Mutating an antibody Fv against an ABM domain-containing protein

The target, an ABM domain-containing protein from the Bacteroidota/Chlorobiota group: MNRILFQINYDVFPDKREEYIQTIKELESYMRSHTDHNYMVVEDKNKTNSFTEVYILKDEAEFDGMEDEMDDTIYSLTTKILSQYVVDGKTRYSTFYEVN

The starting Fv, with heavy chain (HC) and light chain (LC) each numbered sequentially: VH: DVQLQESGPSLVKPSQTLSLTCSVTGDSNSFLYWSWIRKFPGNRLEYMGYVGLLGGTHYNPSLKSRISITRDTSKNQYYLDLNSVTTEDTATYYCANQYQGYWGQGTLVTVSA VL: DIVLTQSPATLSVTPGNSVSLSCRASQSVGDLLHWYQQKSHESPRLLIKAADMRMSGIPSRFSGSGSGTDFTLSINSVETEDFGMYFCQQLEQLPTTFGGGTKLEIK

Structure prediction before any mutation:
């Protein structure tokens, strides 16, 4: 009934910004072709190179199954992002329920 | 910084389930994926599987249905269960974040009658 | 599974000399290859990630190169603390896999 907003935020090295954007756009395009998730990537207006992957999920079942869709392509692109572009590989995540 | 510590029995009998715990301290909520890796006598390393932030898993096909990896986010712990062990499962077991190179100390588990 | 073949299996070197360690993949792994050092009774220590990105705190005498299927770890002017095992790991494809290792020992 209530949608779920799931966010993964991280900082990208300034000298990896262009490579990151190319890779994250490839991941975003692949996600649109191969999953039904409402997914977007945004940058913090006030903190350059702070990016957030945003998922809007229709219910708990979709949220609980979100990681079940990891295929070789999603794995490879995610590994590249976390190992090469993200400062210290560190992420921050938040989960919110829509208020109805 | 992050620290990883494996715990569990050092001796398990054949046909039993090997159960290990990885306790993560420090900035543990900053990483999405946690893996189990083992090192056999003779220095061969084998990736066993991972568990993600939301409980999704991947397992090495070599372990088939014998392996289960789970997590308890509130405790910052994740768990390895390996069923139906044999002496060939004798190894040092590590928990790790492979992307950033954080590894626990490792725990030697011997499978012997 | 992607097979990683490390050569040589053992490399004997006098401290002060330089060495190169090889890792060859059975299919392309792009640049998603890590190099580890492991000394006796210690956990693996990540030296180089993504073929050529040296980790913080790793001496500059260590460097990595290569892409695709052929990778090299170079150690300029080997020091006594460098002796031990070296492993490569590919992270391009699940399951991730490791090479068989190269033992670096004193000549």
């Amino acid at each position: 009934m209530n949608r779920i907003l799931f966010q993964i935020n991280y900082d990208v090295f300034p000298d990896k910004r262009e490579e990151y954007i190319q890779t994250i756009k490839e991941l975003e395009s692949y996600m649109r072709s191969h999953t039904d998730h409402n997914y977007m990537v945004v940058e913090d207006k006030n903190k350059t190179n702070s990016f957030t992957e945003v998922y809007i999920l229709k219910d708990e079942a979709e949220f609980d199954g979100m990681e079940d869709e990891m295929d070789d392509t999603i794995y490879s692109l995610t590994t590249k992002i976390l190992s090469q572009y993200v400062v210290d590989g560190k992420t921050r995540y938040s989960t919110f329920y829509e208020v109805n | 910084d992050v620290q990883l510590q494996e715990s569990g029995p050092s001796l398990v009998k054949p046909s039993q389930t090997l159960s290990l715990t990885c306790s993560v301290t420090g900035d543990s909520n900053s990483f999405l994926y946690w893996s189990w890796i083992r090192k056999f006598p003779g220095n061969r390393l084998e990736y066993m599987g991972y568990v993600g932030l939301l409980g999704g898993t991947h397992y090495n096909p070599s372990l088939k249905s014998r392996i289960s990896i789970t997590r308890d986010t509130s405790k910052n712990q994740y768990y390895l269960d390996l069923n139906s062990v044999t002496t060939e499962d004798t190894a040092t077991y590590y928990c790790a974040n492979q992307y950033q190179g954080y590894w626990g100390q490792g725990t030697l588990v011997t499978v012997s009658a | 599974d992607i097979v990683l073949t490390q050569s040589p299996a053992t490399l004997s070197v006098t401290p002060g000399n330089s060495v190169s360690l090889s890792c060859r993949a059975s299919q392309s792994v792009g640049d998603l290859l890590h190099w580890y050092q492991q000394k006796s009774h210690e956990s693996p220590r990540l030296l180089i990630k993504a073929a050529d990105m040296r980790m913080s705190g790793i001496p500059s005498r260590f460097s990595g190169s290569g892409s695709g299927t052929d990778f090299t770890l170079s150690i300029n002017s080997v020091e006594t603390e460098d002796f031990g095992m070296y492993f490569c790991q590919q992270l391009e494809q699940l399951p991730t896999t490791f090479g068989g290792g190269t033992k670096l020992e004193i000549k």

All structures and binding effects here come from computed models of the complex, not from measurements.

1. What does G55D in HC CDR2 do to the starting design? Prediction: The mutant scores below it. HC Asp55 keeps glycine's backbone hydrogen bond to target Glu67, but placing one carboxylate near another may be unfavorable. HC Gln100 also trades its hydrogen bond to the backbone of target Leu82 for one to Gly89.

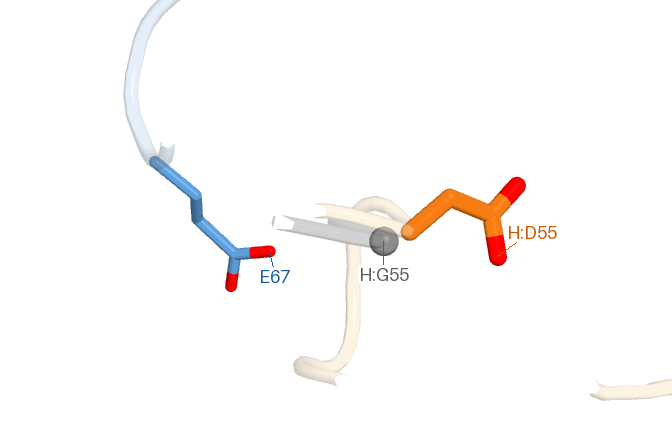
HC G55D beside target Glu67, with the old side chain in gray, the new one in orange and target residues in blue. In every panel, a dashed line is a polar contact in that particular model; a bond that most other predictions lack is treated as absent in the text.

2. How does LC K49T/L91S, in the framework and CDR3, compare with the start? Prediction: It comes out far behind. LC Thr49 still hydrogen-bonds to target Ser83, though lysine's bond went to the backbone. LC Ser91 gives up leucine's backbone hydrogen bond to target Tyr75 and its contact with Thr79. The smaller side chain may leave a gap, but either mutation could be responsible.

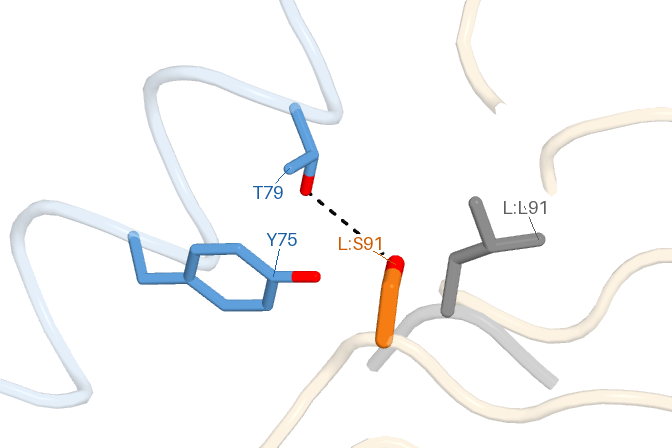
LC L91S with target Tyr75 and Thr79.

3. What is the effect of G52L in HC CDR2? Prediction: The effect is positive. Glycine only grazes target Glu67, whereas HC Leu52 rests against both Glu67 and Met70. Its nonpolar branch probably fills vacant space beside the methionine. Nearby, HC Tyr33 gains a hydrogen bond to target Thr79. This mutant becomes the current lead.

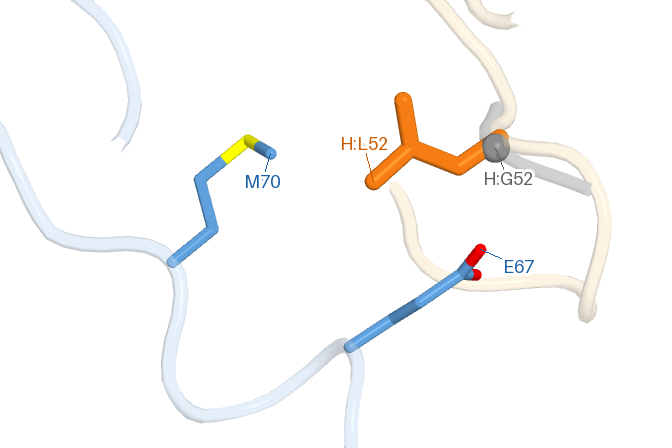
HC G52L with target Glu67 and Met70.

4. What happens with L52H at the same HC position? Prediction: The mutant badly underperforms the current lead. HC His52 still meets target Met70 but loses Glu67, and HC Phe31 comes away from target Gly89 and Lys90. A flat, polar ring seems to fit this space less well than leucine does.

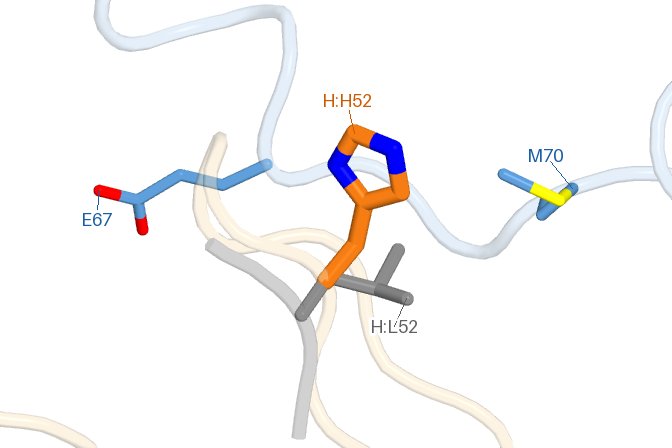
HC L52H with target Glu67 and Met70.

5. How does HC Y99Q with LC L91G, both in CDR3 loops, fare? Prediction: It is a much poorer binder than the current lead. HC Tyr99 lies against target Tyr75 and Thr79 and hydrogen-bonds to Tyr75, while glutamine engages only Thr79. LC Gly91 loses leucine's backbone hydrogen bond to target Tyr75. Both mutations loosen the hold on that tyrosine, so their shares cannot be separated.

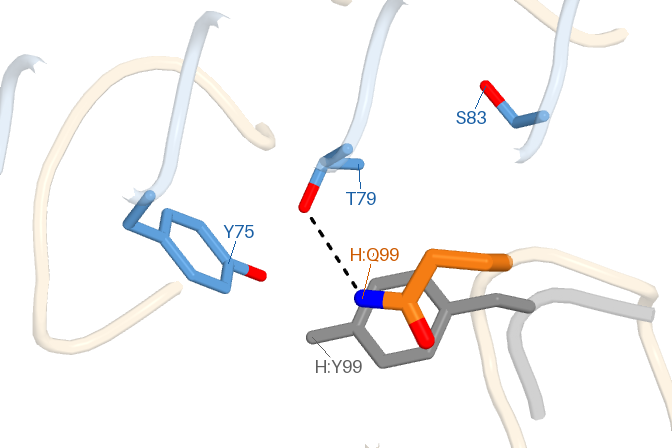
HC Y99Q with target Tyr75, Thr79 and Ser83.

6. What about HC N29S in CDR1 together with LC L94Y in CDR3? Prediction: The pair scores far below the current lead. HC residue 29 stays marginal to target Thr91 and Tyr93, and LC Tyr94 contacts target Tyr75 as leucine does. These local contacts explain little. Elsewhere, however, HC Ser30 loses its backbone-to-backbone hydrogen bond with target Thr91, and HC Phe31 leaves Gly89 and Lys90, suggesting a disturbed CDR1.

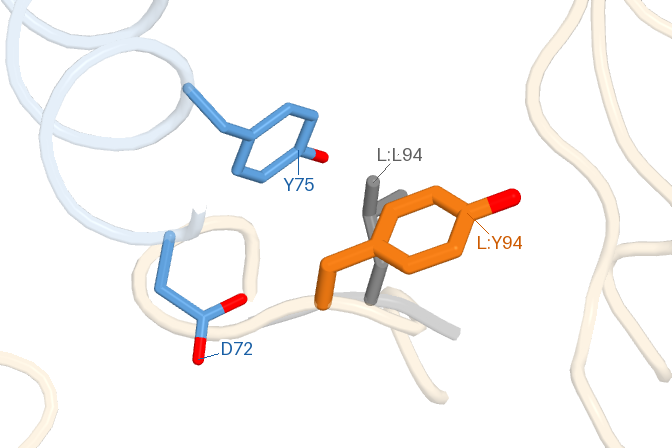
LC L94Y with target Asp72 and Tyr75.

7. What follows from HC Q100K with LC Q93W, both in CDR3 loops? Prediction: The effect is strongly negative, and the complex cannot be modelled reliably. In the current lead, HC Gln100 hydrogen-bonds to the backbone of target Leu82 and touches Gly89, while LC Gln93 only brushes target Tyr75. Losing that bond or adding a bulky indole could be the cause, but the new contacts are unknown.

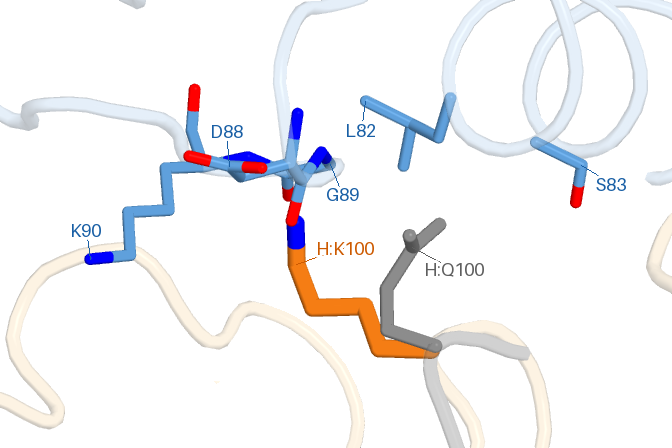
HC Q100K laid onto the earlier design's pose, with target Leu82, Ser83, Asp88, Gly89 and Lys90.

8. How does S30A in HC CDR1 compare? Prediction: It is about level with the current lead, which keeps Ser30. Alanine preserves the contact with target Lys90 and the hydrogen bonding to Thr91. Those bonds use the binder's backbone, so the serine hydroxyl appears dispensable.

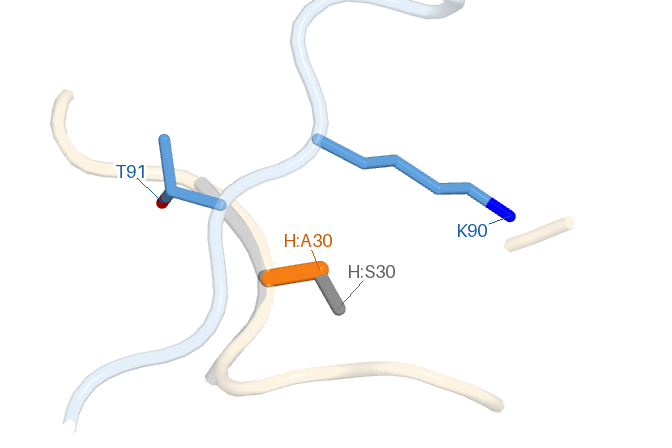
HC S30A with target Lys90 and Thr91.

9. What does L94P do in LC CDR3? Prediction: The mutant comes out behind the current lead. LC Pro94 retains leucine's contact with target Tyr75 and adds Asp72, but HC Tyr99 shifts from target Tyr75 and Thr79 to Leu82 and Gly89. Proline's constrained backbone may reshape the loop, though the contacts give no clear cause.

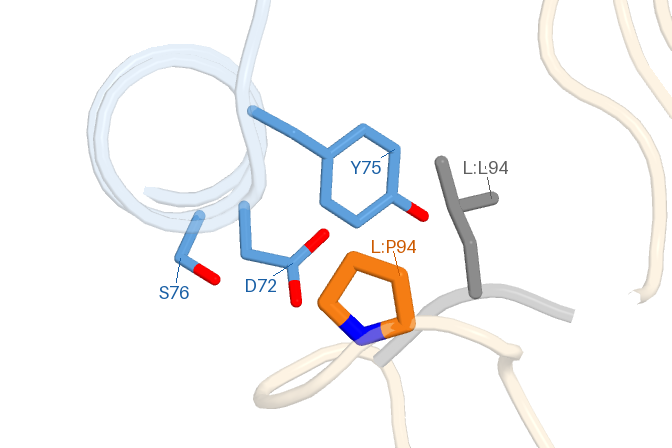
LC L94P with target Asp72, Tyr75 and Ser76.

10. And T96Y, further along LC CDR3? Prediction: It scores far below the current lead, with no dependable binding arrangement. LC Thr96 has only a glancing contact with target Tyr75. This position typically lies near the junction of the two chains, where a large ring might crowd the neighboring loops.

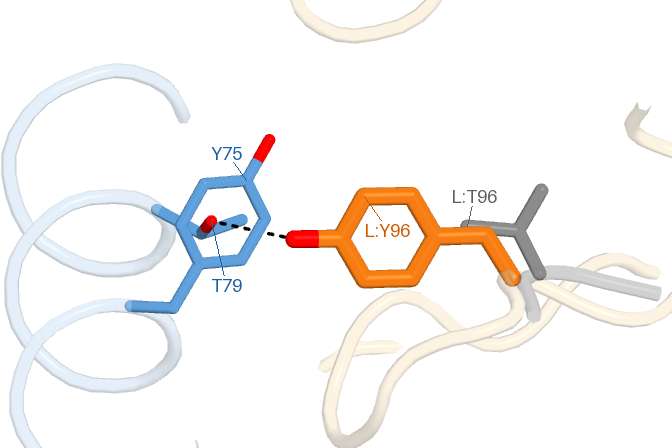
LC T96Y with target Tyr75 and Thr79.

11. What comes of HC Q100R with LC Q93K, in the two CDR3 loops? Prediction: The mutant outperforms the current lead and replaces it, carrying both mutations forward with HC Leu52. HC Arg100 exchanges glutamine's hydrogen bond to the backbone of target Leu82 for one to the backbone of Asp88, keeps Gly89 and reaches Lys90. Its long side chain and guanidinium donors plausibly suit this loop. HC Tyr99 now meets target Leu82 and Gly89, while LC Lys93 remains at the fringe of target Tyr75. The contacts point toward arginine, but neither mutation is tested alone.

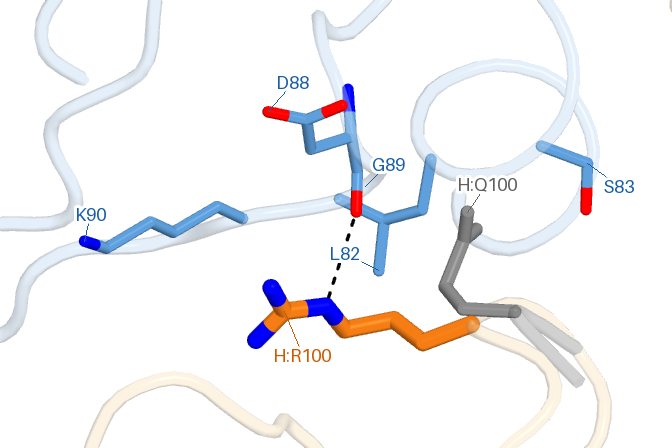
HC Q100R with target Leu82, Ser83, Asp88, Gly89 and Lys90.

12. How does D27Y in HC CDR1 perform? Prediction: It is a poorer binder than the current lead. HC Asp27 forms a salt bridge with target Lys90, whereas tyrosine merely leans on it. HC Arg100 also loses touch with that lysine. A neutral ring apparently cannot replace the charge pairing.

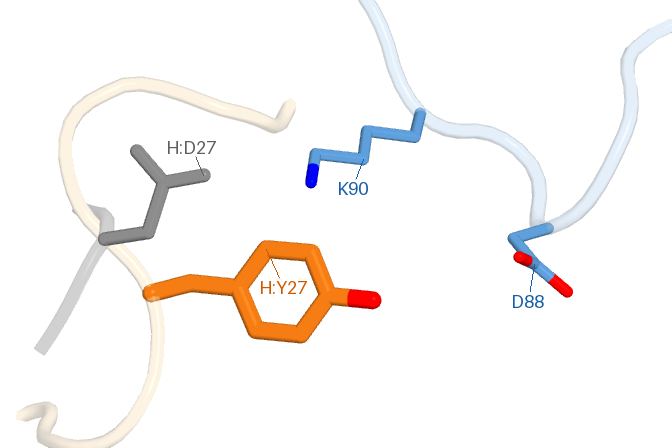
HC D27Y with target Asp88 and Lys90.

13. Where does HC S30Y in CDR1, with LC M53N in CDR2, stand? Prediction: It falls far behind the current lead. HC Tyr30 keeps serine's contacts with target Lys90 and Thr91 and adds a backbone-to-backbone hydrogen bond to Thr91. LC Met53 lies against target Gln84, but the shorter asparagine makes no lasting contact. That is the visible loss, although tyrosine's bulk could also contribute.

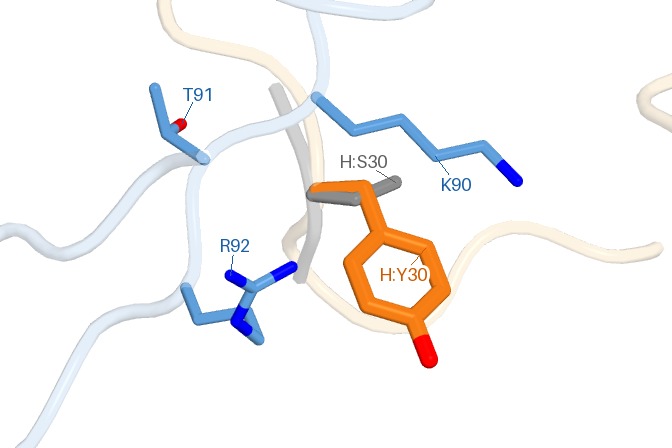
HC S30Y with target Lys90, Thr91 and Arg92.

14. What is the result of LC A50Y/L94M, in CDR2 and CDR3? Prediction: The effect is strongly negative, and the antibody's placement becomes uncertain. In the current lead, LC Ala50 sits against target Gln84 and LC Leu94 against target Tyr75. A tyrosine may not fit where a methyl group already reaches the target, but the methionine cannot be ruled out.

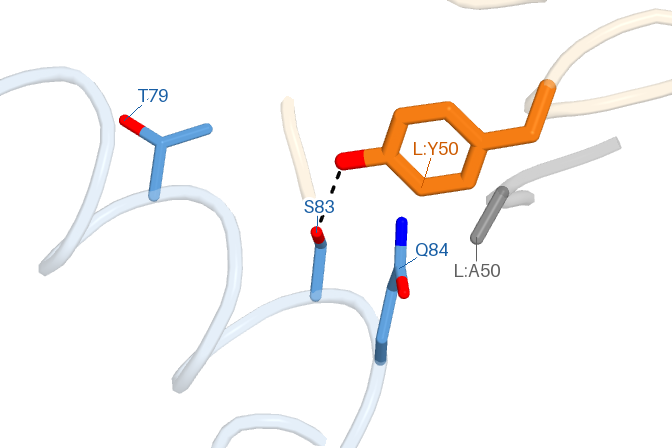
LC A50Y with target Thr79, Ser83 and Gln84.

15. How does LC M53S/L91Y, in CDR2 and CDR3, compare? Prediction: It underperforms the current lead. LC Ser53 loses methionine's contact with target Gln84. LC Tyr91 lies against target Tyr75 and Thr79 and hydrogen-bonds to Gln84, but gives up leucine's backbone bond to Tyr75. LC Leu32 also leaves target Gln84. The new bond may not repay these losses, and the two mutations' effects remain entangled.

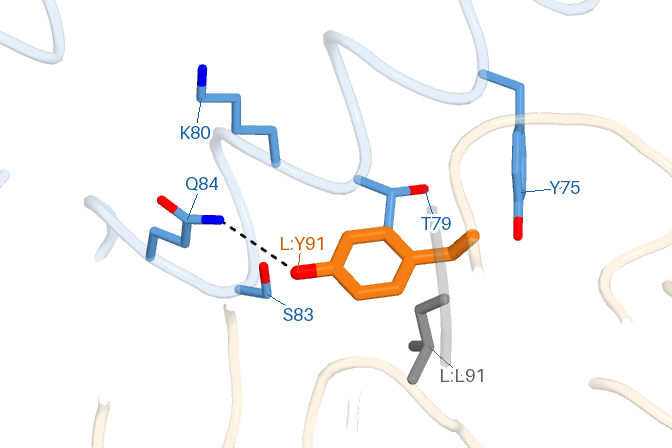
LC L91Y with target Tyr75, Thr79, Lys80, Ser83 and Gln84.

The best design is mutant 11, carrying HC G52L/Q100R and LC Q93K. It is a better predicted binder than the start, and its interface is modelled with confidence.

Its sequence: VH: DVQLQESGPSLVKPSQTLSLTCSVTGDSNSFLYWSWIRKFPGNRLEYMGYVLLLGGTHYNPSLKSRISITRDTSKNQYYLDLNSVTTEDTATYYCANQYRGYWGQGTLVTVSA VL: DIVLTQSPATLSVTPGNSVSLSCRASQSVGDLLHWYQQKSHESPRLLIKAADMRMSGIPSRFSGSGSGTDFTLSINSVETEDFGMYFCQQLEKLPTTFGGGTKLEIK

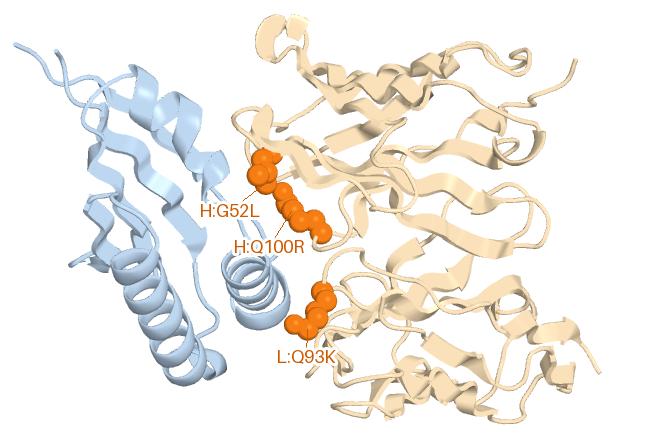
The whole final complex, with the target pale blue, the binder pale orange and side chains that differ from the start as orange spheres.

What does this target want from a binder? Around target Glu67, the predictions favor an uncharged, largely nonpolar HC CDR2. HC Leu52 covers target Met70, HC Leu53 meets target Phe6 and Tyr93, and HC Leu54 meets target Phe63 and Met66, while the backbone of HC residues 53 to 56 hydrogen-bonds to Glu67. At the target loop from Asp88 to Thr91, they favor an acidic HC residue 27 opposite Lys90, serine or alanine at HC 30, and HC Arg100, supported only in combination with LC Lys93. HC Tyr99 rests against target Leu82 and Gly89.

Along the target helix from Tyr75 to Gln84, the predictions favor keeping LC Lys49, Ala50, Met53, Leu91 and Leu94, though most of that evidence comes from double mutants. The clearest changes to avoid, each predicted to be harmful on its own, are histidine at HC 52, aspartate at HC 55, tyrosine at HC 27 or LC 96, and proline at LC 94.